Shaping a minibinder against a bacterial protein kinase

The surface this binder covered was a stretch of helices and connecting loops, where basic side chains sat among hydrophobic ones. It belonged to a serine/threonine protein kinase from a Rhodospirillaceae bacterium.

The target sequence was: MAGERPSESDWEVIAVLKRDLFGRIEYGRHGDGAPITRRLPREAPWPTRPLAWFFAHREAKALRRLAGLEGVPALISWQGGVLERSYLPGKTLMDQPVTDPAFYPKALALLHRIHRRGVAHNDLAKRGNWVVTEAGEPVIIDFQLSRCRNRRGFIFRTMAREDLRHLLKHKRKNCPQHLTAKERAVVEKKTPFAHIWMVIYQKPYRFITRRLIGWADQEGRGLRR

The starting design, a 90-residue minibinder, was: MDYELDPRIMREALDALLRSDDPRIRRLARRFRRGELDLGSDEGIEFLNAFFRAYRRIDPEFRELTPWASDDDDEGFDILYEWLEDDDDD

Backbone model:
């Protein structure tokens, strides 16, 4: 439909799903077409608008890598400060916990396919990002915190493991009698995630960088040129 | 998480990167030392991959805690999903 900037004249807002510091999410349609969702970082408050564009751009990048995959939104367009994505109907895990044990192998398979494409979601602790269709099929949404990597290196695999751990925590909560010993080990195994998360995703990464720099300088190991 | 990175091993890992045979890794390590590397960027992630690979080589405890982080990217990825391919049906 929209090849350049999404048309404003035929856009019908059916519902505003969210408005926050990073803009607005609308559920709507162009003309009489199928409903879609729009993320509108251009509507973010002036001071947060650059960050809102950054997160929308991350989502667009992830959805491009996931093109053709069932169980994730299709990217329709990202231009003019408007991100348009297909809508996949269903109920979130926040709306209704899933106790059917057949759901979780399907969700793991979907997450595996996402990770094989080099996408780590980074927000799967949030129950609202898991959707269950009427047929009981998994959908994962909201890729704005995702990271895309061409190689599945150490940092990528660490992010991917955290995605898996969060899914398995949902399984432990909703379907504990079907959590295997190996799955329980993944949920419960201690890892050095705190330092890695602080470096990658949290504001204190500057603090960690200074500690590493200070240690190198303190030891007198500067490169002399 | 109770494990803490050892500053002495972090120093050794950084020194190894500063002496790497790969000039791109050396450049990233120098930028990191000068405070000029955004660790959230793609280049920062590449530096962190190399840094923690070096750290794993030096510290056996960190290696045991991070089996998915092996030097072989395909092996490490397979480890993440090993329970999906578990044939132990008892």
């Amino acid at each position: 439909m929209a090849g350049e900037r999404p048309s404003e004249s035929d856009w019908e807002v059916i519902a505003v799903l969210k408005r926050d510091l990073f803009g607005r999410i609308e559920y709507g349609r162009h003309g009489d077409g199928a409903p879609i969702t729009r993320r509108l970082p251009r509507e973010a408050p002036w001071p947060t608008r650059p960050l809102a564009w950054f997160f929308a751009h991350r989502e667009a990048k992830a959805l491009r890598r996931l093109a053709g995959l069932e169980g994730v939104p299709a990217l329709i367009s990202w231009q003019g400060g408007v991100l348009e994505r297909s809508y996949l109907p269903g109920k979130t895990l926040m709306d209704q916990p899933v106790t059917d044990p057949a759901f979780y192998p399907k969700a793991l398979a979907l997450l595996h396919r996402i990770h094989r494409r080099g996408v780590a979601h980074n927000d799967l602790a949030k129950r609202g990002n898991w959707v269950v269709t009427e047929a009981g099929e998994p959908v994962i949404i909201d890729f704005q915190l995702s990271r895309c990597r061409n190689r599945r290196g150490f940092i990528f695999r660490t992010m991917a493991r955290e995605d898996l751990r969060h899914l398995l925590k949902h399984k432990r909560k909703n379907c504990p009698q079907h959590l295997t010993a190996k799955e329980r080990a993944v949920v419960e195994k201690k890892t050095p995630f705190a330092h890695i998360w602080m470096v990658i995703y949290q504001k204190p990464y500057r603090f960690i960088t200074r500690r590493l720099i200070g240690w190198a300088d303190q030891e007198g190991r500067g490169l002399r040129r | 998480m109770d494990y803490e990175l050892d500053p002495r091993i972090m120093r050794e890992a950084l020194d190894a990167l500063l002496r790497s045979d790969d000039p791109r890794i050396r450049r990233l390590a120098r930028r990191f030392r000068r405070g000029e590397l955004d660790l959230g960027s793609d280049e920062g992630i590449e530096f962190l991959n190399a840094f923690f690979r070096a750290y794993r080589r030096i510290d056996p405890e960190f290696r045991e805690l991070t089996p998915w982080a092996s030097d072989d990217d395909d092996e490490g990825f397979d480890i993440l999903y090993e329970w999906l391919e578990d044939d132990d049906d008892d």

Every structure and outcome here was computed, and none was confirmed by experiment. Each round mutated the binder and compared it with the parent sequence, the best design up to that point. Residues numbered above 90 always belong to the target.

We begin with E12A, N49S and D86I versus the starting design: predicted weaker. In the binder's third helix, N49 had hydrogen-bonded to the backbone of the target's F154 and I155, which serine only grazed. Position 12 made no steady contact either way, I86 found L108 and A109, and the pose shifted. The lost hydrogen bonds were a plausible cause, though the mutations came together.

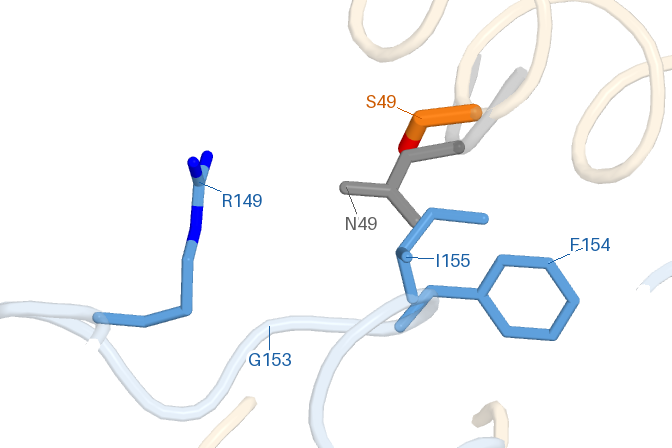
N49S is shown near the target's R149, G153, F154 and I155, with the old side chain gray, the new one orange and target residues blue. Here and below, any dashes link polar atoms that lie close in one sampled model; the description keeps to bonds found in a majority of the models.

Now consider N49D, which was predicted to improve binding. Aspartate kept the hydrogen bonds to the F154 and I155 backbone. It has asparagine's reach but adds a negative charge, which probably suited backbone NH groups in an arginine-rich neighborhood. This became the parent sequence.

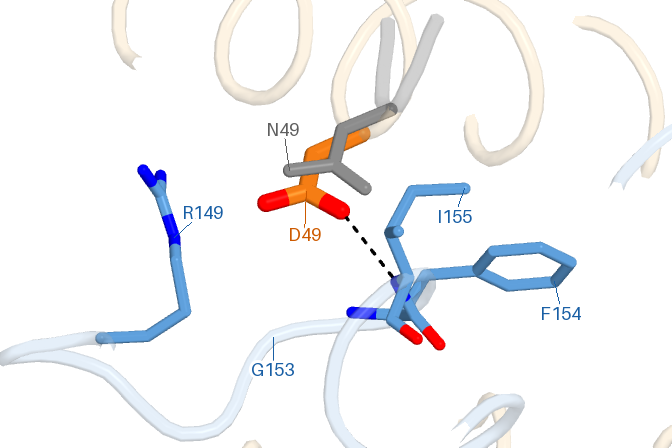
N49D is shown with the target's R149, G153, F154 and I155.

In round three, M1W, D49H, D73L and W83D sent predicted affinity far down. The variant could not be placed reliably, so its contacts were unknown. M1 had made no steady contact, but the binder gave up the D49 anchor, D73's salt bridges to R151 and R157, and W83's contact with V186 and K189. Any of these might have mattered.

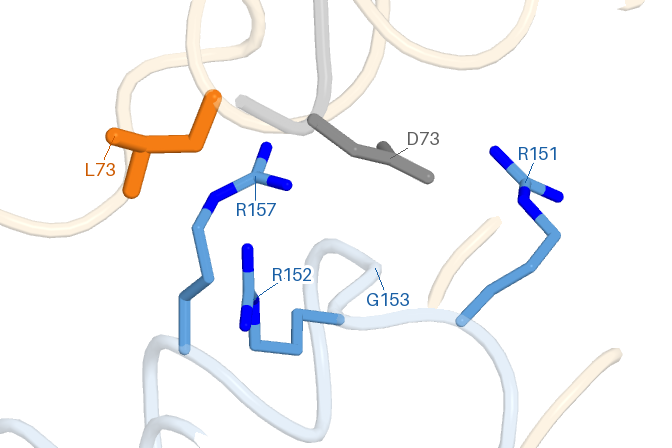
D73L is shown with the target's R151, R152, G153 and R157, with the variant laid onto the earlier pose.

After R8W, the binder was expected to match the parent sequence in affinity. R8, in the first helix, had no steady partner, while tryptophan leaned against R224 at the target's far end. That peripheral contact apparently added little, and the mutation was left behind.

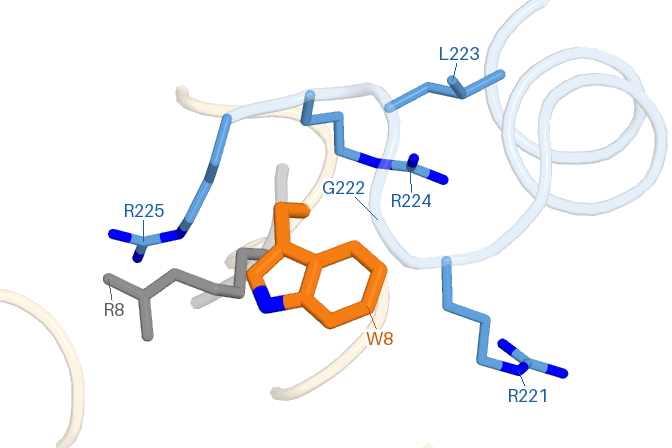
R8W is shown beside the target's R221 through R225.

Next to the parent sequence, the E85Y variant was predicted to bind better. At the end of the fifth helix, glutamate had only brushed K182. Tyrosine lay against L108 and H112 and hydrogen-bonded to that histidine, so its ring and hydroxyl both seemed useful. Y85 was carried forward.

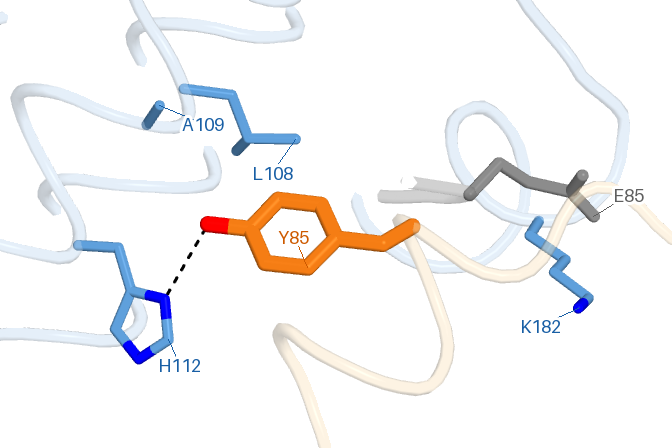
E85Y is shown with the target's L108, A109, H112 and K182.

Round six set D6L, D42E and S70T against the parent sequence, and predicted binding was weaker. In the third helix, D42 had formed salt bridges with R147 and R149, but the longer glutamate kept only R149. L6 skimmed M198 and R206, and T70 made a backbone hydrogen bond to R157. The pose also shifted, with binder residues 3 to 5 leaving H195.

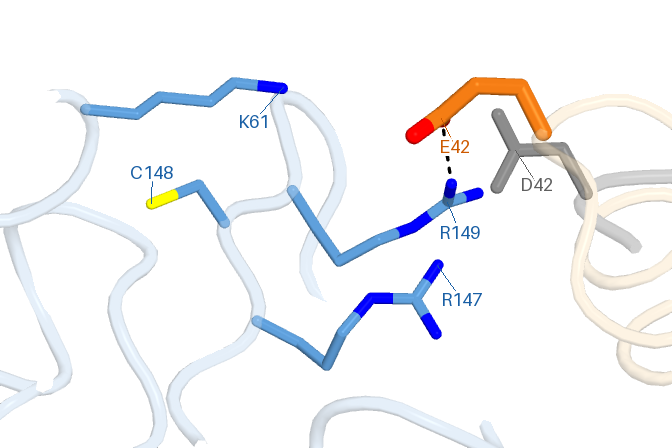
D42E is shown with the target's K61, R147, C148 and R149.

Take S70T alone, which tended to leave predicted binding unchanged. This loop position went from grazing R157 to bonding with it through the backbone, while nearby W68 lost a hydrogen bond to T158. The threonine was not kept, and the previous loss now seemed more likely to involve D6L or D42E.

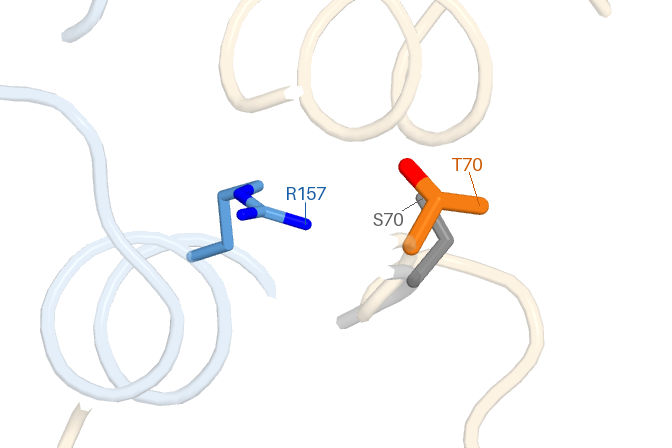
S70T is shown beside the target's R157.

For R11I, L14P, D38L and T66V, computed affinity stayed about level. The first helix lost light contact with A216 at position 11 and contact with L212 at position 14, while position 38 had no steady partner before or after. V66 rested on F154 and P192 as threonine had, suggesting that shape mattered more there than the hydroxyl. The parent sequence stayed.

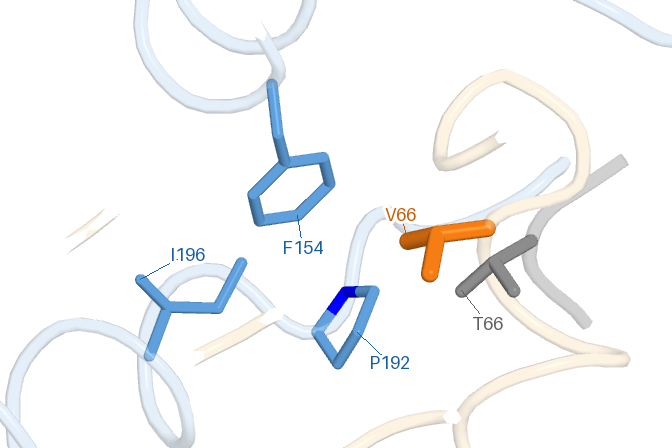
T66V is shown with the target's F154, P192 and I196.

After L48V, the binder showed a predicted loss of affinity. From the third helix, leucine had reached I155 and I200, whereas valine met I155 and V199. The neighboring F52 also lost I155. The shorter side chain probably filled this hydrophobic patch less well, and valine is less comfortable in a helix.

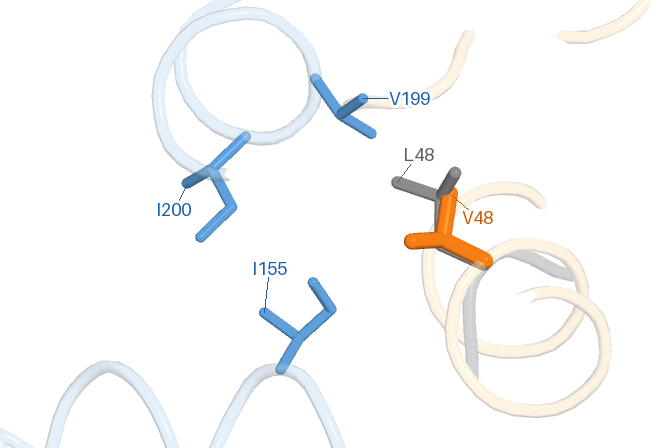
L48V is shown with the target's I155, V199 and I200.

Beside the parent sequence, the variant with L39W, D49Y, G76Q and F77L was modelled as binding far worse. The pose shifted, and Y49 lay against A194 and W197, without aspartate's hydrogen bonds. W39 traded Y205 for L212 and I213, Q76 met R157 and F193, and L77 lost the contact phenylalanine had with R157. Losing the anchor at 49 may have let the binder slide, but this round could not isolate that.

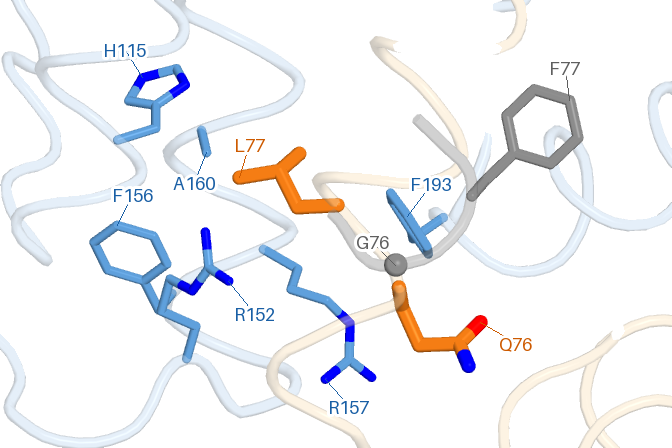
F77L and G76Q are shown with the target's H115, R152, F156, R157, A160 and F193, with the old binder laid onto the new pose.

Then came Y3S versus the parent sequence: weaker, by prediction. This first-helix position kept its backbone hydrogen bond to H195, so its own contacts did not explain the drop. Elsewhere, the binder's L5 lost H195 and Y85 no longer lay against H112, hinting at an indirect effect.

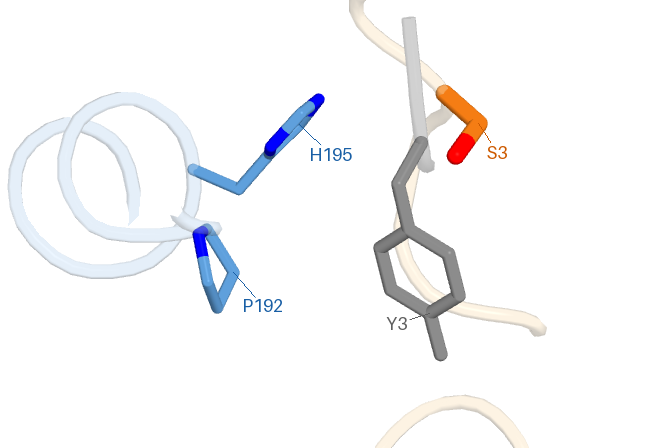
Y3S is shown with the target's P192 and H195.

Consider G40L, E46K and D86E, which together left expected binding about the same. In the loop before the third helix, L40 kept glycine's backbone bond to R147 and added contact with Y201. Position 46 still only brushed R149, despite its reversed charge, and E86 replaced a backbone bond to K182 with a salt bridge. None was retained.

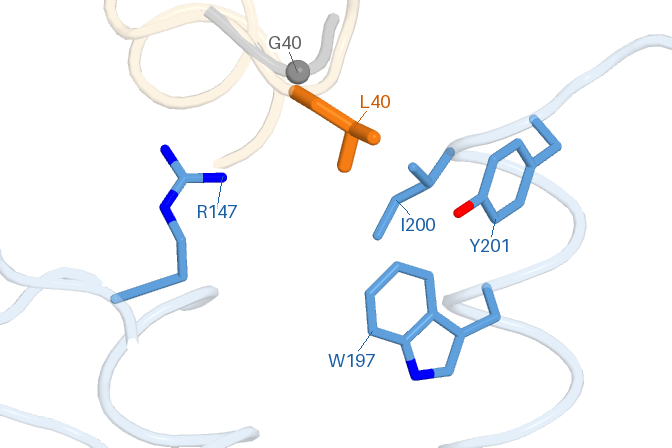
G40L is shown with the target's R147, W197, I200 and Y201.

With D49H alone, predicted affinity fell steeply. Histidine touched F154 but lost the hydrogen bonds to the F154 and I155 backbone, and the binder's G40 and D42 both let go of R147. A bulkier, mostly neutral ring apparently could not replace the compact carboxylate. This mutation could by itself have accounted for much of round three's decline.

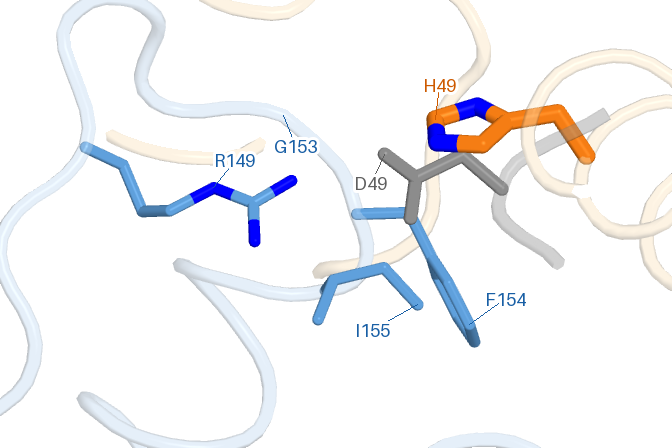
D49H is shown with the target's R149, G153, F154 and I155.

After P7R, M10A and W83P, the binder showed a predicted gain over the parent sequence. P7 and M10 had both rested on W215. In a shifted pose, R7 met Q202 and R206, despite sharing the latter's charge, and A10 skimmed V199 and Q202. P83 kept only a light touch on K182, which tryptophan had contacted more fully. The benefit may have come from the resettling, as the binder's D6 now hydrogen-bonded to H195 and F51 reached V199. All three mutations went forward, with no credit assignable to any one.

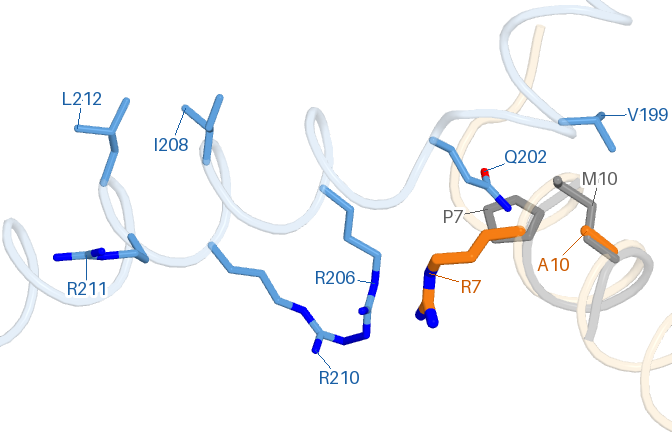
P7R and M10A are shown with the target's V199, Q202, R206, I208, R210, R211 and L212.

Next to that new parent sequence, the F32R, G40F, D73F and D78E variant was predicted to bind better. In the second helix, F32 had only grazed I200, while arginine hydrogen-bonded to its backbone. F40 and F73 preserved backbone bonds to R147 and R157, and E78, like aspartate, engaged H112 and R116. The binder's Y3 also settled against Q202 and K203. The new contacts at 32 and 3 were plausible contributors, and the whole set was kept.

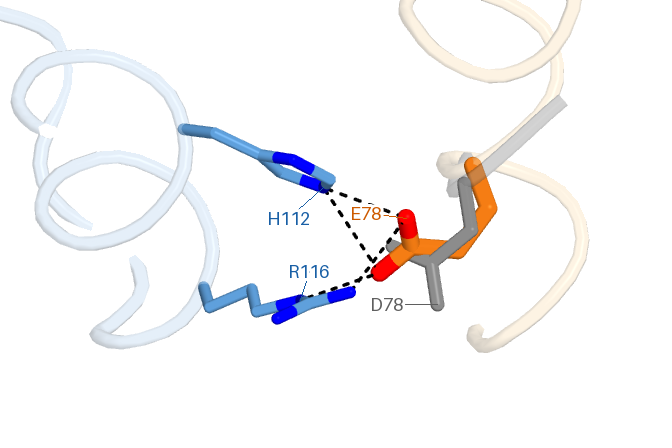
D78E is shown with the target's H112 and R116.

Round sixteen put Y85L against the parent sequence, with weaker binding predicted. Leucine still covered L108 and H112 but could not hydrogen-bond to the histidine. Together with the earlier glutamate, this suggested that the site favored a hydrophobic surface combined with a well-placed polar tip.

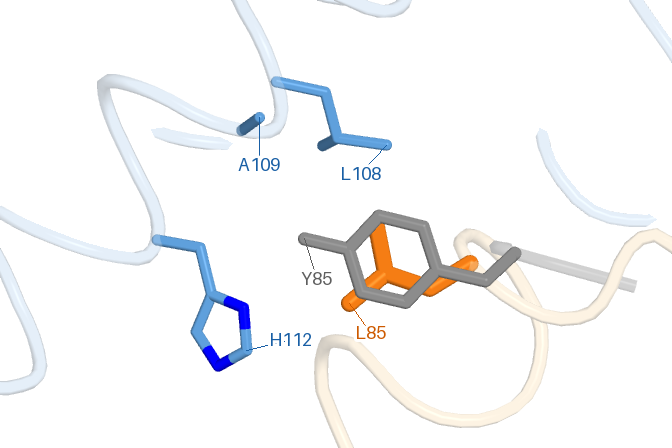
Y85L is shown with the target's L108, A109 and H112.

Now take R32F, L80I, P83F and Y85T, which were predicted to worsen binding greatly. F32 lost the bond to I200, and the short T85 hardly reached L108 and lost H112. I80 exchanged A160 for L164 and V186 while keeping R161, and F83 covered K182 and V186. The added hydrophobic contacts apparently did not make up for the losses, though the blame could not be divided.

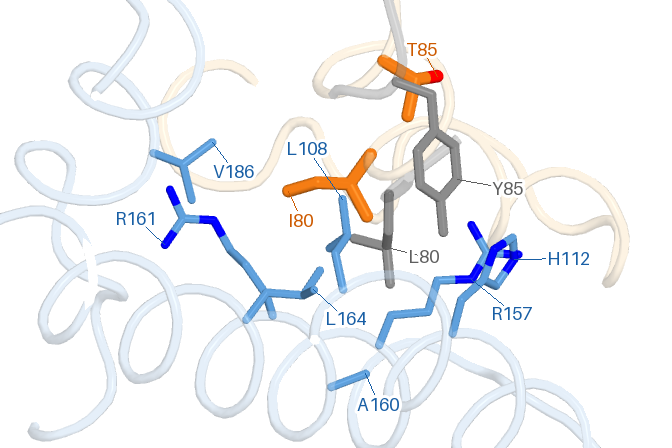
L80I and Y85T are shown with the target's L108, H112, R157, A160, R161, L164 and V186.

The best design overall came from round fifteen and carried P7R, M10A, F32R, G40F, N49D, D73F, D78E, W83P and E85Y. It was predicted to bind far better than the start, with a confidently modelled interface.

Its sequence was: MDYELDRRIAREALDALLRSDDPRIRRLARRRRRGELDLFSDEGIEFLDAFFRAYRRIDPEFRELTPWASDDFDEGFEILYEPLYDDDDD

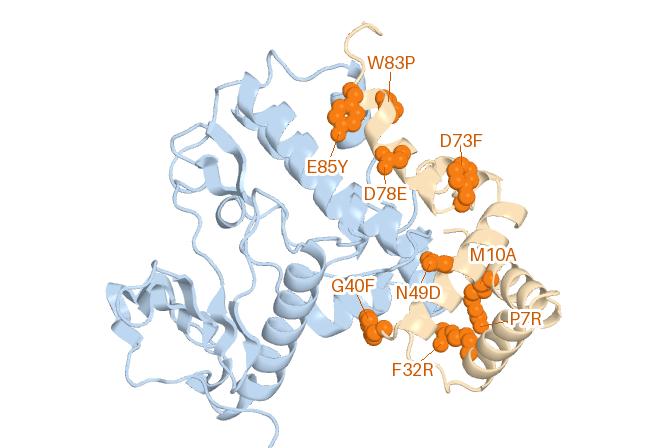
The final complex is shown with the target pale blue, the binder pale orange and side chains that differ from the start as orange spheres.

So what did this target want? The predictions most clearly favored a compact acid at binder position 49, facing the backbone of F154 and I155, leucine over valine at 48 against I155 and I200, and tyrosine at 85 to cover L108 and bond with H112. Tyrosine was also preferred to serine at 3.

Other features of the final model were not tested singly. Acids at binder positions 42, 71, 74 and 78 paired with target arginines, and R32 reached the backbone of I200. The binder's aromatic F52 and F62 lay against F154 and I196, W68 against R157 and R161, and F77 and Y81 around H112 and H115. The predictions argued against bulky rings at 49, a shorter side chain at 48 and losing the tyrosine at 85, and they gave little reason to chase extra contacts at the rim.